# A helical minibinder against the mini-circle protein of Actinomycetes

The target is the mini-circle protein from Actinomycetes, possibly a single domain of it, and the binder is a 63-residue minibinder. All structures and binding effects described here are computed estimates that only experiment could confirm.

Target sequence: MPDDVARTPAVPSGTSLIGLLRHLAGVELNWFLWAYAGEGDEPWDDEPAVLDGDTVPAAAAAYRDAVRRADAVVLGCDDLERPGARSLRETAPPSMRWVLVHMIEETGRHAGHADILRELYDGSVGR

Starting binder: SRSEEEREIRFEILEVALRRVERAKKLGVIPPDSSASELVREMAGLSEEEFVAFMAEVLRRLR

Predicted complex (target, then binder):
């Protein structure tokens, strides 16, 4: 039952906490490692779906690892304007500058999902 | 409201975004005098008042 609750969508958008963590982990690896750094042959799975055997602690650990690996790519970059190896989109490979802004937007939007933040705000202050 | 574990994880995700904003400022990707809170507010879709209250809490927890 607790695992079912963790797999239930957390907001009206239909995204569960496990699905959110899996999506963000995949997007981190895909933009920073696969696309920019050219690491790996195929893109990582970044679907927000919950898979059998997934748990919140495991998904969180995978996300933390993905962020750590992505940060290493950023710290290793000596020219923010240099295009990466490839693109996840139908565009020329983007620069590190673009990838950084894109991932800030992606992460902020998902972390700050308006319904969740509004619920937290209402519960804490009673305004 | 959600469990304490879920709340902590969502704050951790937001912390990544804020840390990335600060790194982007240091690297010259975005202006150094830009507000990290304003960028995150726009992405989260919050009113200004809601965001001020939320960011005060996040920054308190990040210390």

The binder's first helix lies across a largely helical target surface. Binder I9, I13 and V16 meet a hydrophobic patch that includes target L17, L20, L21, L24, Y63 and V67. Alongside, binder E12 pairs with target R64, and binder R19, R20 and R23 gather around target D71.

In the following loop, the backbone of binder G28 and V29 hydrogen-bonds to target R97. M43 in the binder's second helix touches target G108 and R109, while the third helix reaches target L117, R118, L120 and Y121.

Each trial makes substitutions in the parent, the best design so far, and is compared with it.

## Trial 1: S1A + R20I + L27G

S1A + R20I + L27G scores far below the parent. Binder R20 normally forms salt bridges with target E28 and D71 and lies against F32 and I104. Isoleucine cannot supply the charge, and glycine removes the binder L27 side chain that covers target L80. Binder S1 has no regular partner. The variant cannot be placed reliably, and the substitutions share the result.

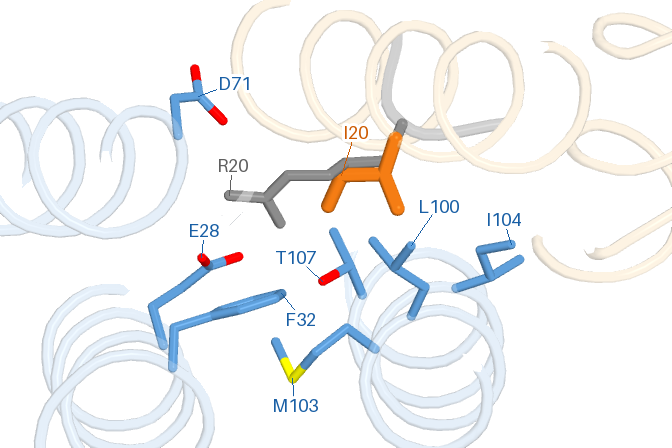
R20I near target E28, F32, D71 and I104, with the old side chain gray, the new one orange and target residues blue. Here and below, any dashes link polar atoms that lie close in one sampled model; the description keeps to bonds found in a majority of the models.

## Trial 2: R19W

R19W is expected to hurt binding. Tryptophan rests against target V67 and D71 but gives up arginine's salt bridge to D71. The pose shifts, and binder R20 loses its own bridge to that aspartate. New nonpolar contact apparently makes a poor exchange for these charge pairs.

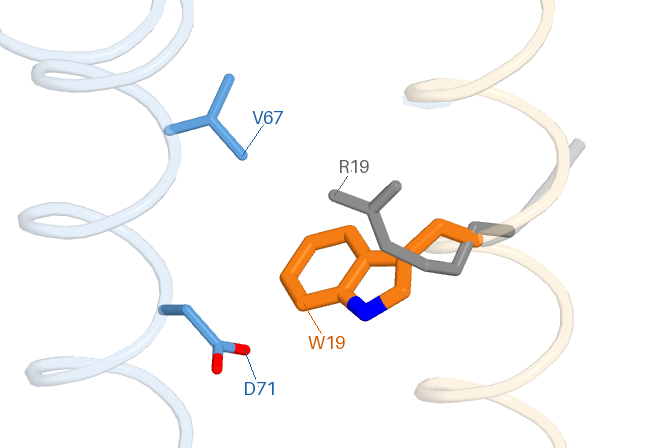
R19W beside target V67 and D71.

## Trial 3: E12D + A17S + L39W

E12D + A17S + L39W is inferior by the score, and its placement is uncertain. Aspartate has less reach than binder E12 for pairing with target R64. Serine adds a hydroxyl where binder A17 meets target T107, and tryptophan adds bulk at binder L39, which has no lasting target contact. Any of these could contribute.

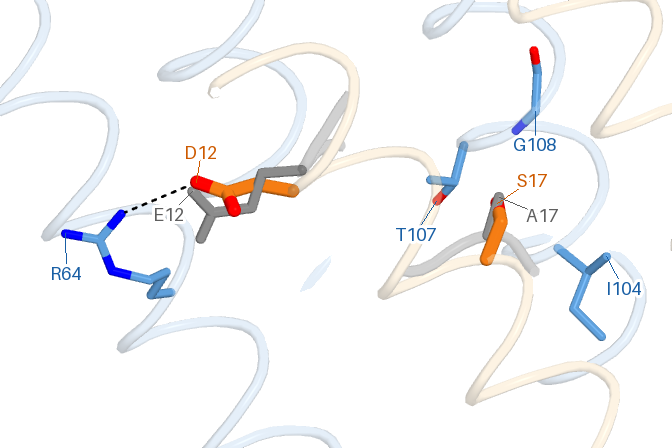
A17S and E12D with target R64, I104, T107 and G108.

## Trial 4: R2M + I13G + V16Y

With R2M + I13G + V16Y, the design falls far below the parent in score and has no dependable pose. Binder I13 nestles among target L20, L21, L24, Y63 and A111, so glycine would leave a cavity and loosen the helix. Tyrosine may crowd the space binder V16 occupies against target Y63, V67 and T107. Binder R2 lacks a regular contact, making the other changes likelier causes.

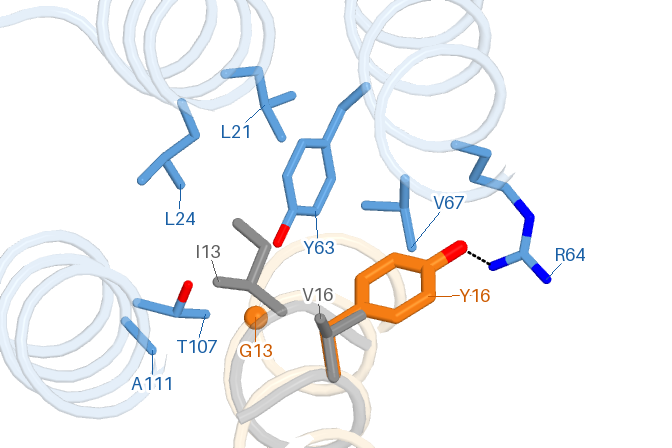
I13G and V16Y among target L21, L24, Y63, V67 and A111.

## Trial 5: R20Q

R20Q scores below the parent. This substitution alone leaves the binder without a reliable placement. Glutamine is polar, but shorter than arginine and neutral, so it cannot form the salt bridges to target E28 and D71. The site seems to need charge, reach or both.

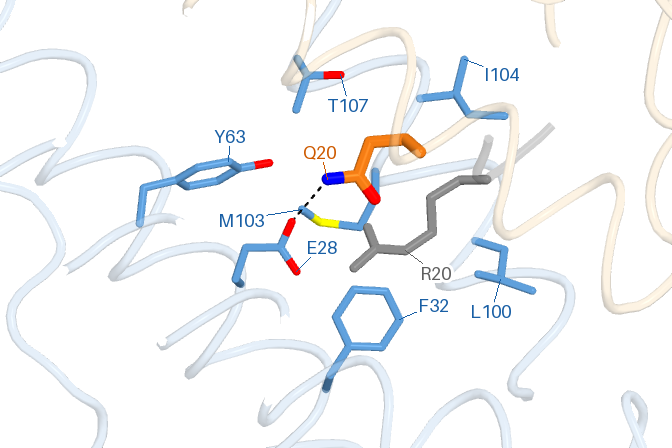
R20Q near target E28, F32 and I104.

## Trial 6: R7K + L27Y + E50Y

R7K + L27Y + E50Y is expected to hurt. Binder K7 reaches target E119 and L120, where arginine had no consistent contact. Binder Y27 touches target L75 in place of L80, and binder Y50 loses the glutamate's salt bridge to target R118 and its contact with Y121. The losses may outweigh the gain, but their shares are unknown.

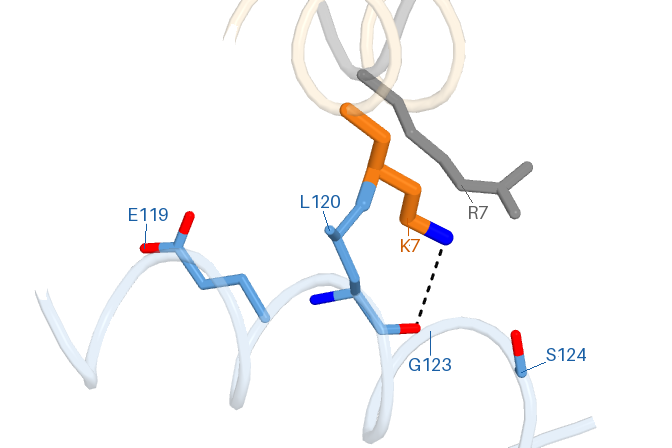
R7K with target E119, L120, G123 and S124.

## Trial 7: L14W + E50K + F54L

L14W + E50K + F54L scores about level with the parent and is not kept. Binder L14 only grazes target A111, whereas tryptophan settles against it and hydrogen-bonds to D115. Binder K50 trades target R118 and Y121 for a salt bridge with E119, and binder I9 gains target A60. Binder L54, however, loses the phenylalanine's contacts with target L117 and L120. Gains and losses may cancel.

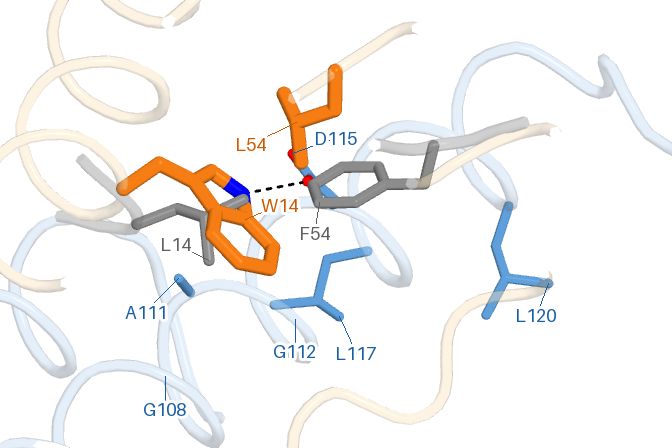
L14W and F54L near target A111, D115, L117 and L120.

## Trial 8: E5F + R20V + A53W

By the score, E5F + R20V + A53W is far inferior, and no trustworthy pose emerges. Valine removes the salt bridges of binder R20, in keeping with the earlier losses at this position. Large rings also replace binder E5, next to target V56, and binder A53, next to target Y121. Crowding there may add to the damage.

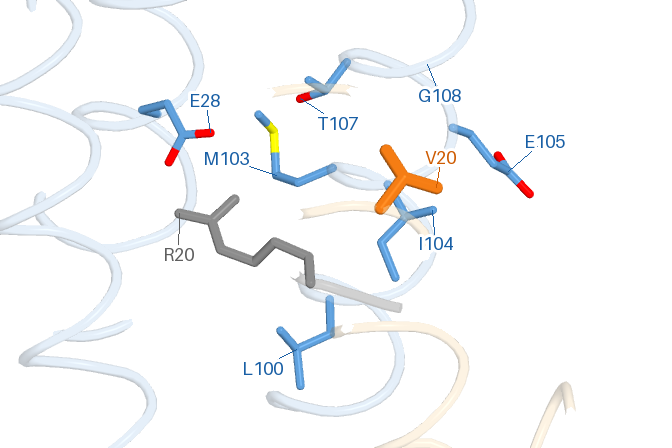
R20V, laid onto the earlier design's pose, near target E28, L100 and I104.

## Trial 9: G45L

G45L scores below the parent. Neither residue makes lasting contact with the target from this binder loop, so the contacts do not explain the result. Glycine may allow a turn between helices that leucine adopts less easily.

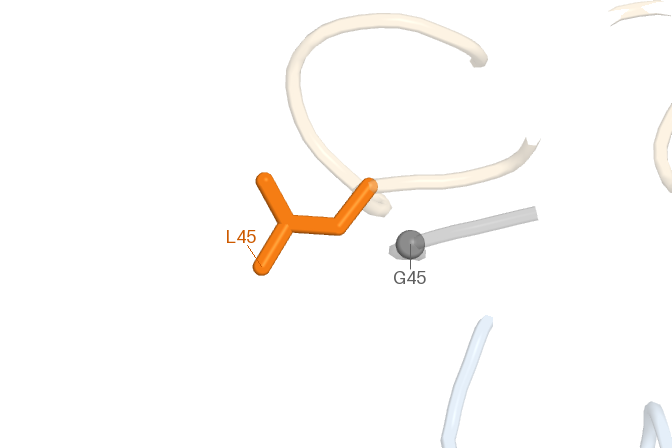
G45L, with no target residue close enough to be drawn.

## Trial 10: V29D

The substitution V29D is expected to hurt binding. Aspartate keeps the backbone hydrogen bond to target R97 but loses valine's packing against L80 and R97, and forms no salt bridge. The pose shifts: binder R20 gains target L100, and binder R23 leaves its bridge with target D71 to touch and hydrogen-bond to L75. A carboxylate probably suits the leucine-lined site poorly.

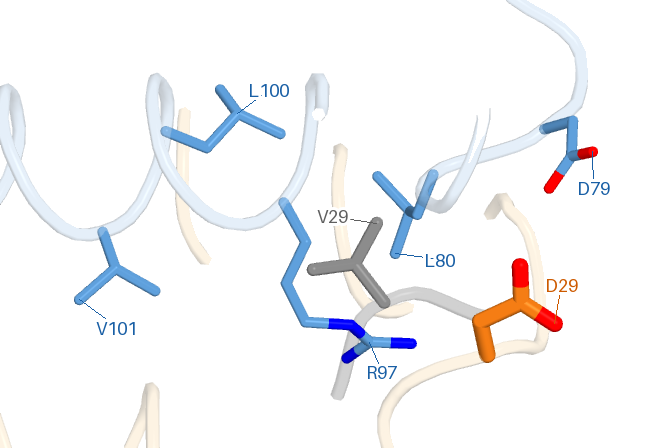
V29D near target D79, L80 and R97.

## Trial 11: R20H

R20H is inferior by the score, with no well-defined pose. Histidine is short and mostly neutral at physiological pH. Like the other replacements for binder R20, it probably cannot span target E28 and D71 as arginine does.

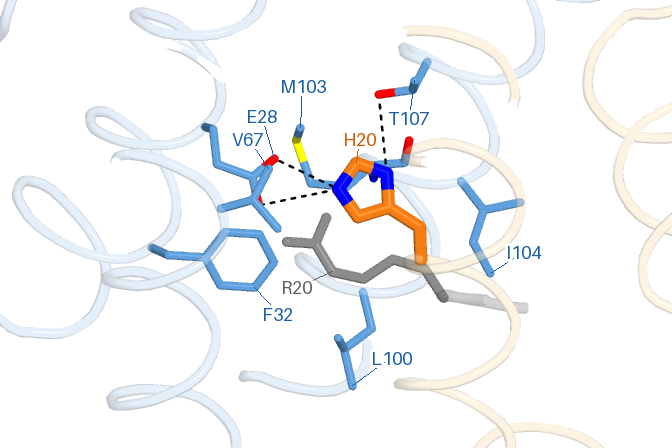
R20H near target E28, F32 and I104.

## Trial 12: E12S + R19Q + A44V

E12S + R19Q + A44V scores below the parent and cannot be positioned with confidence. Binder E12 and R19 lose the charges that pair with target R64 and D71. Valine also enlarges binder A44, which only brushes target G112, A114 and L117. Lost salt bridges are a plausible cause, though crowding remains possible.

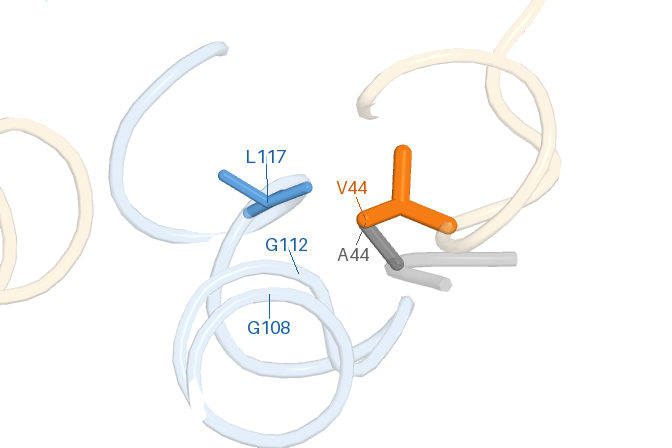
A44V with target G108, G112 and L117.

## Trial 13: R10V + V29A + M43E

R10V + V29A + M43E scores above the parent and replaces it. Binder R10 touches target I116, while valine also reaches L117 and L120, a good chemical match for this nonpolar patch. Binder R2 gains contact with target L120 and a salt bridge to E119, and binder E5 meets target P57.

The other changes look less favorable. Binder A29 keeps the backbone bond to target R97 and, unlike aspartate, adds no charge, but it gives up valine's packing. Binder E43 retains target G108, loses R109 and lies against the like-charged E105. V10 is an appealing explanation for the gain, but no variant isolates it.

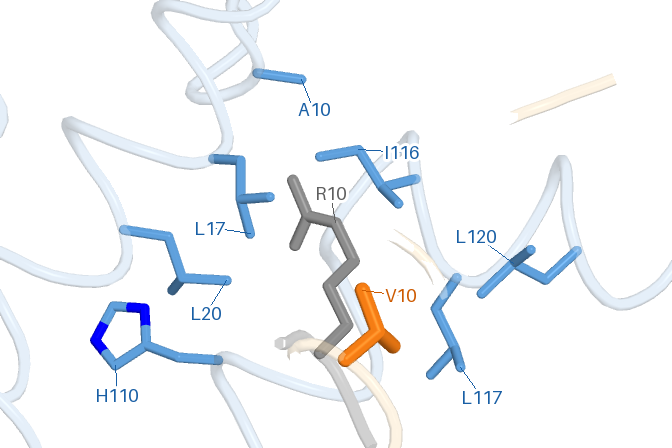
R10V among target L17, I116, L117 and L120.

## Trial 14: V21A

V21A is expected to help and is carried forward. Alanine keeps valine's contact with target I104, and binder L39 now reaches I104 too, while binder R23 loses some packing against target D71. The smaller side chain may let the binder's second helix approach more closely, and alanine also favors helix formation.

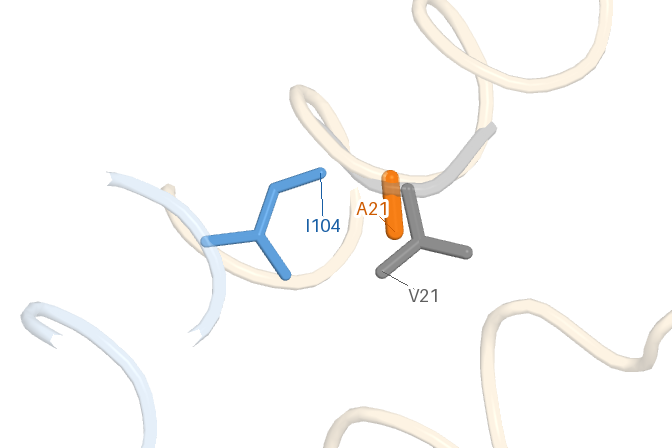
V21A beside target I104.

## Trial 15: R2Y

R2Y leaves the score essentially unchanged, so the parent stays. In this parent, binder R2 only skims target E119, whereas tyrosine lies against D115, I116 and E119. Extra contact from a terminal residue, which is probably mobile, brings no clear predicted benefit.

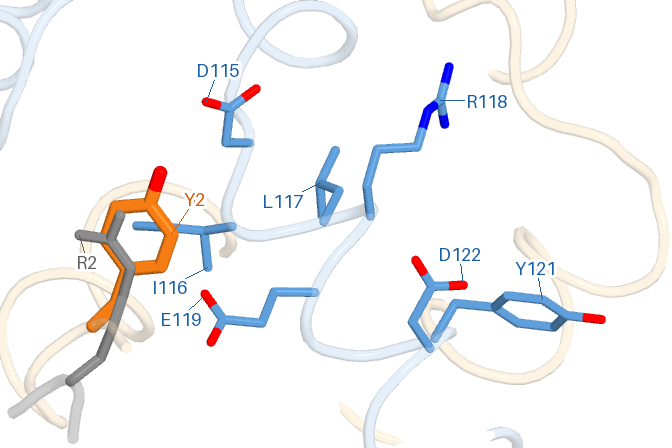
R2Y near target D115, I116 and E119.

## Trial 16: R7E + I9A + E57R

R7E + I9A + E57R is superior by the score and is kept. Binder E7 touches target L120, where arginine had no regular partner. Binder A9 gives up isoleucine's packing against target L21, V56 and A60, making only faint contact with L17, L21 and V56. Binder V10 gains target L17, and binder E12 loses some packing against target R64. Binder position 57 stays off the interface.

A smaller residue 9 may let the helix settle differently, but the contacts give no clear explanation, and the credit belongs to the set.

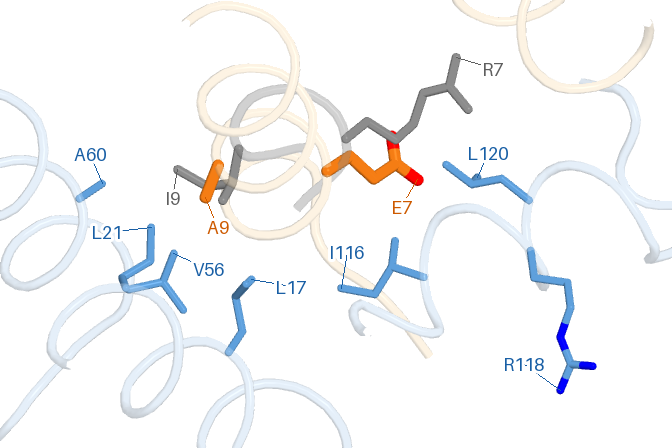
I9A and R7E with target L17, L21, V56, A60 and L120.

## The resulting design

The best design carries R7E + I9A + R10V + V21A + V29A + M43E + E57R. It scores far above the starting design, and its interface is predicted with confidence.

Final binder: SRSEEEEEAVFEILEVALRRAERAKKLGAIPPDSSASELVREEAGLSEEEFVAFMARVLRRLR

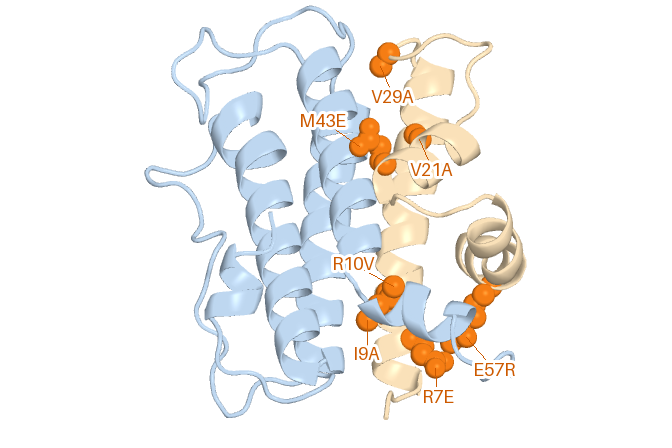
The whole final complex, with the target pale blue, the binder pale orange and side chains that differ from the start as orange spheres.

## What this target wants from a binder

The predictions favor a helix with a compact hydrophobic face bordered by charge pairs. Binder V10, I13 and V16 cover the target surface formed by L17, L20, L21, L24, Y63, V67, I116 and L117, while binder F11 and F54 lie against target L117 and L120. These assignments rest mainly on modelled contacts and combined substitutions.

The clearest preference is for arginine at binder position 20, bridging target E28 and D71, since every replacement tried scores lower. Binder R19 and R23 also pair with target D71, and binder E12 with target R64.

Small side chains suit some sites. Alanine is favored over valine at binder position 21, beside target I104, and is accommodated at positions 9 and 29. The loop at binder positions 28 and 29 should keep its backbone hydrogen bonds to target R97, with nonpolar side chains facing target L80.

The predictions argue against neutralizing the arginines around target D71, placing aspartate at binder position 29 or replacing binder G45 with leucine. Added aromatic bulk is not favored either, as no variant introducing it scores above its parent.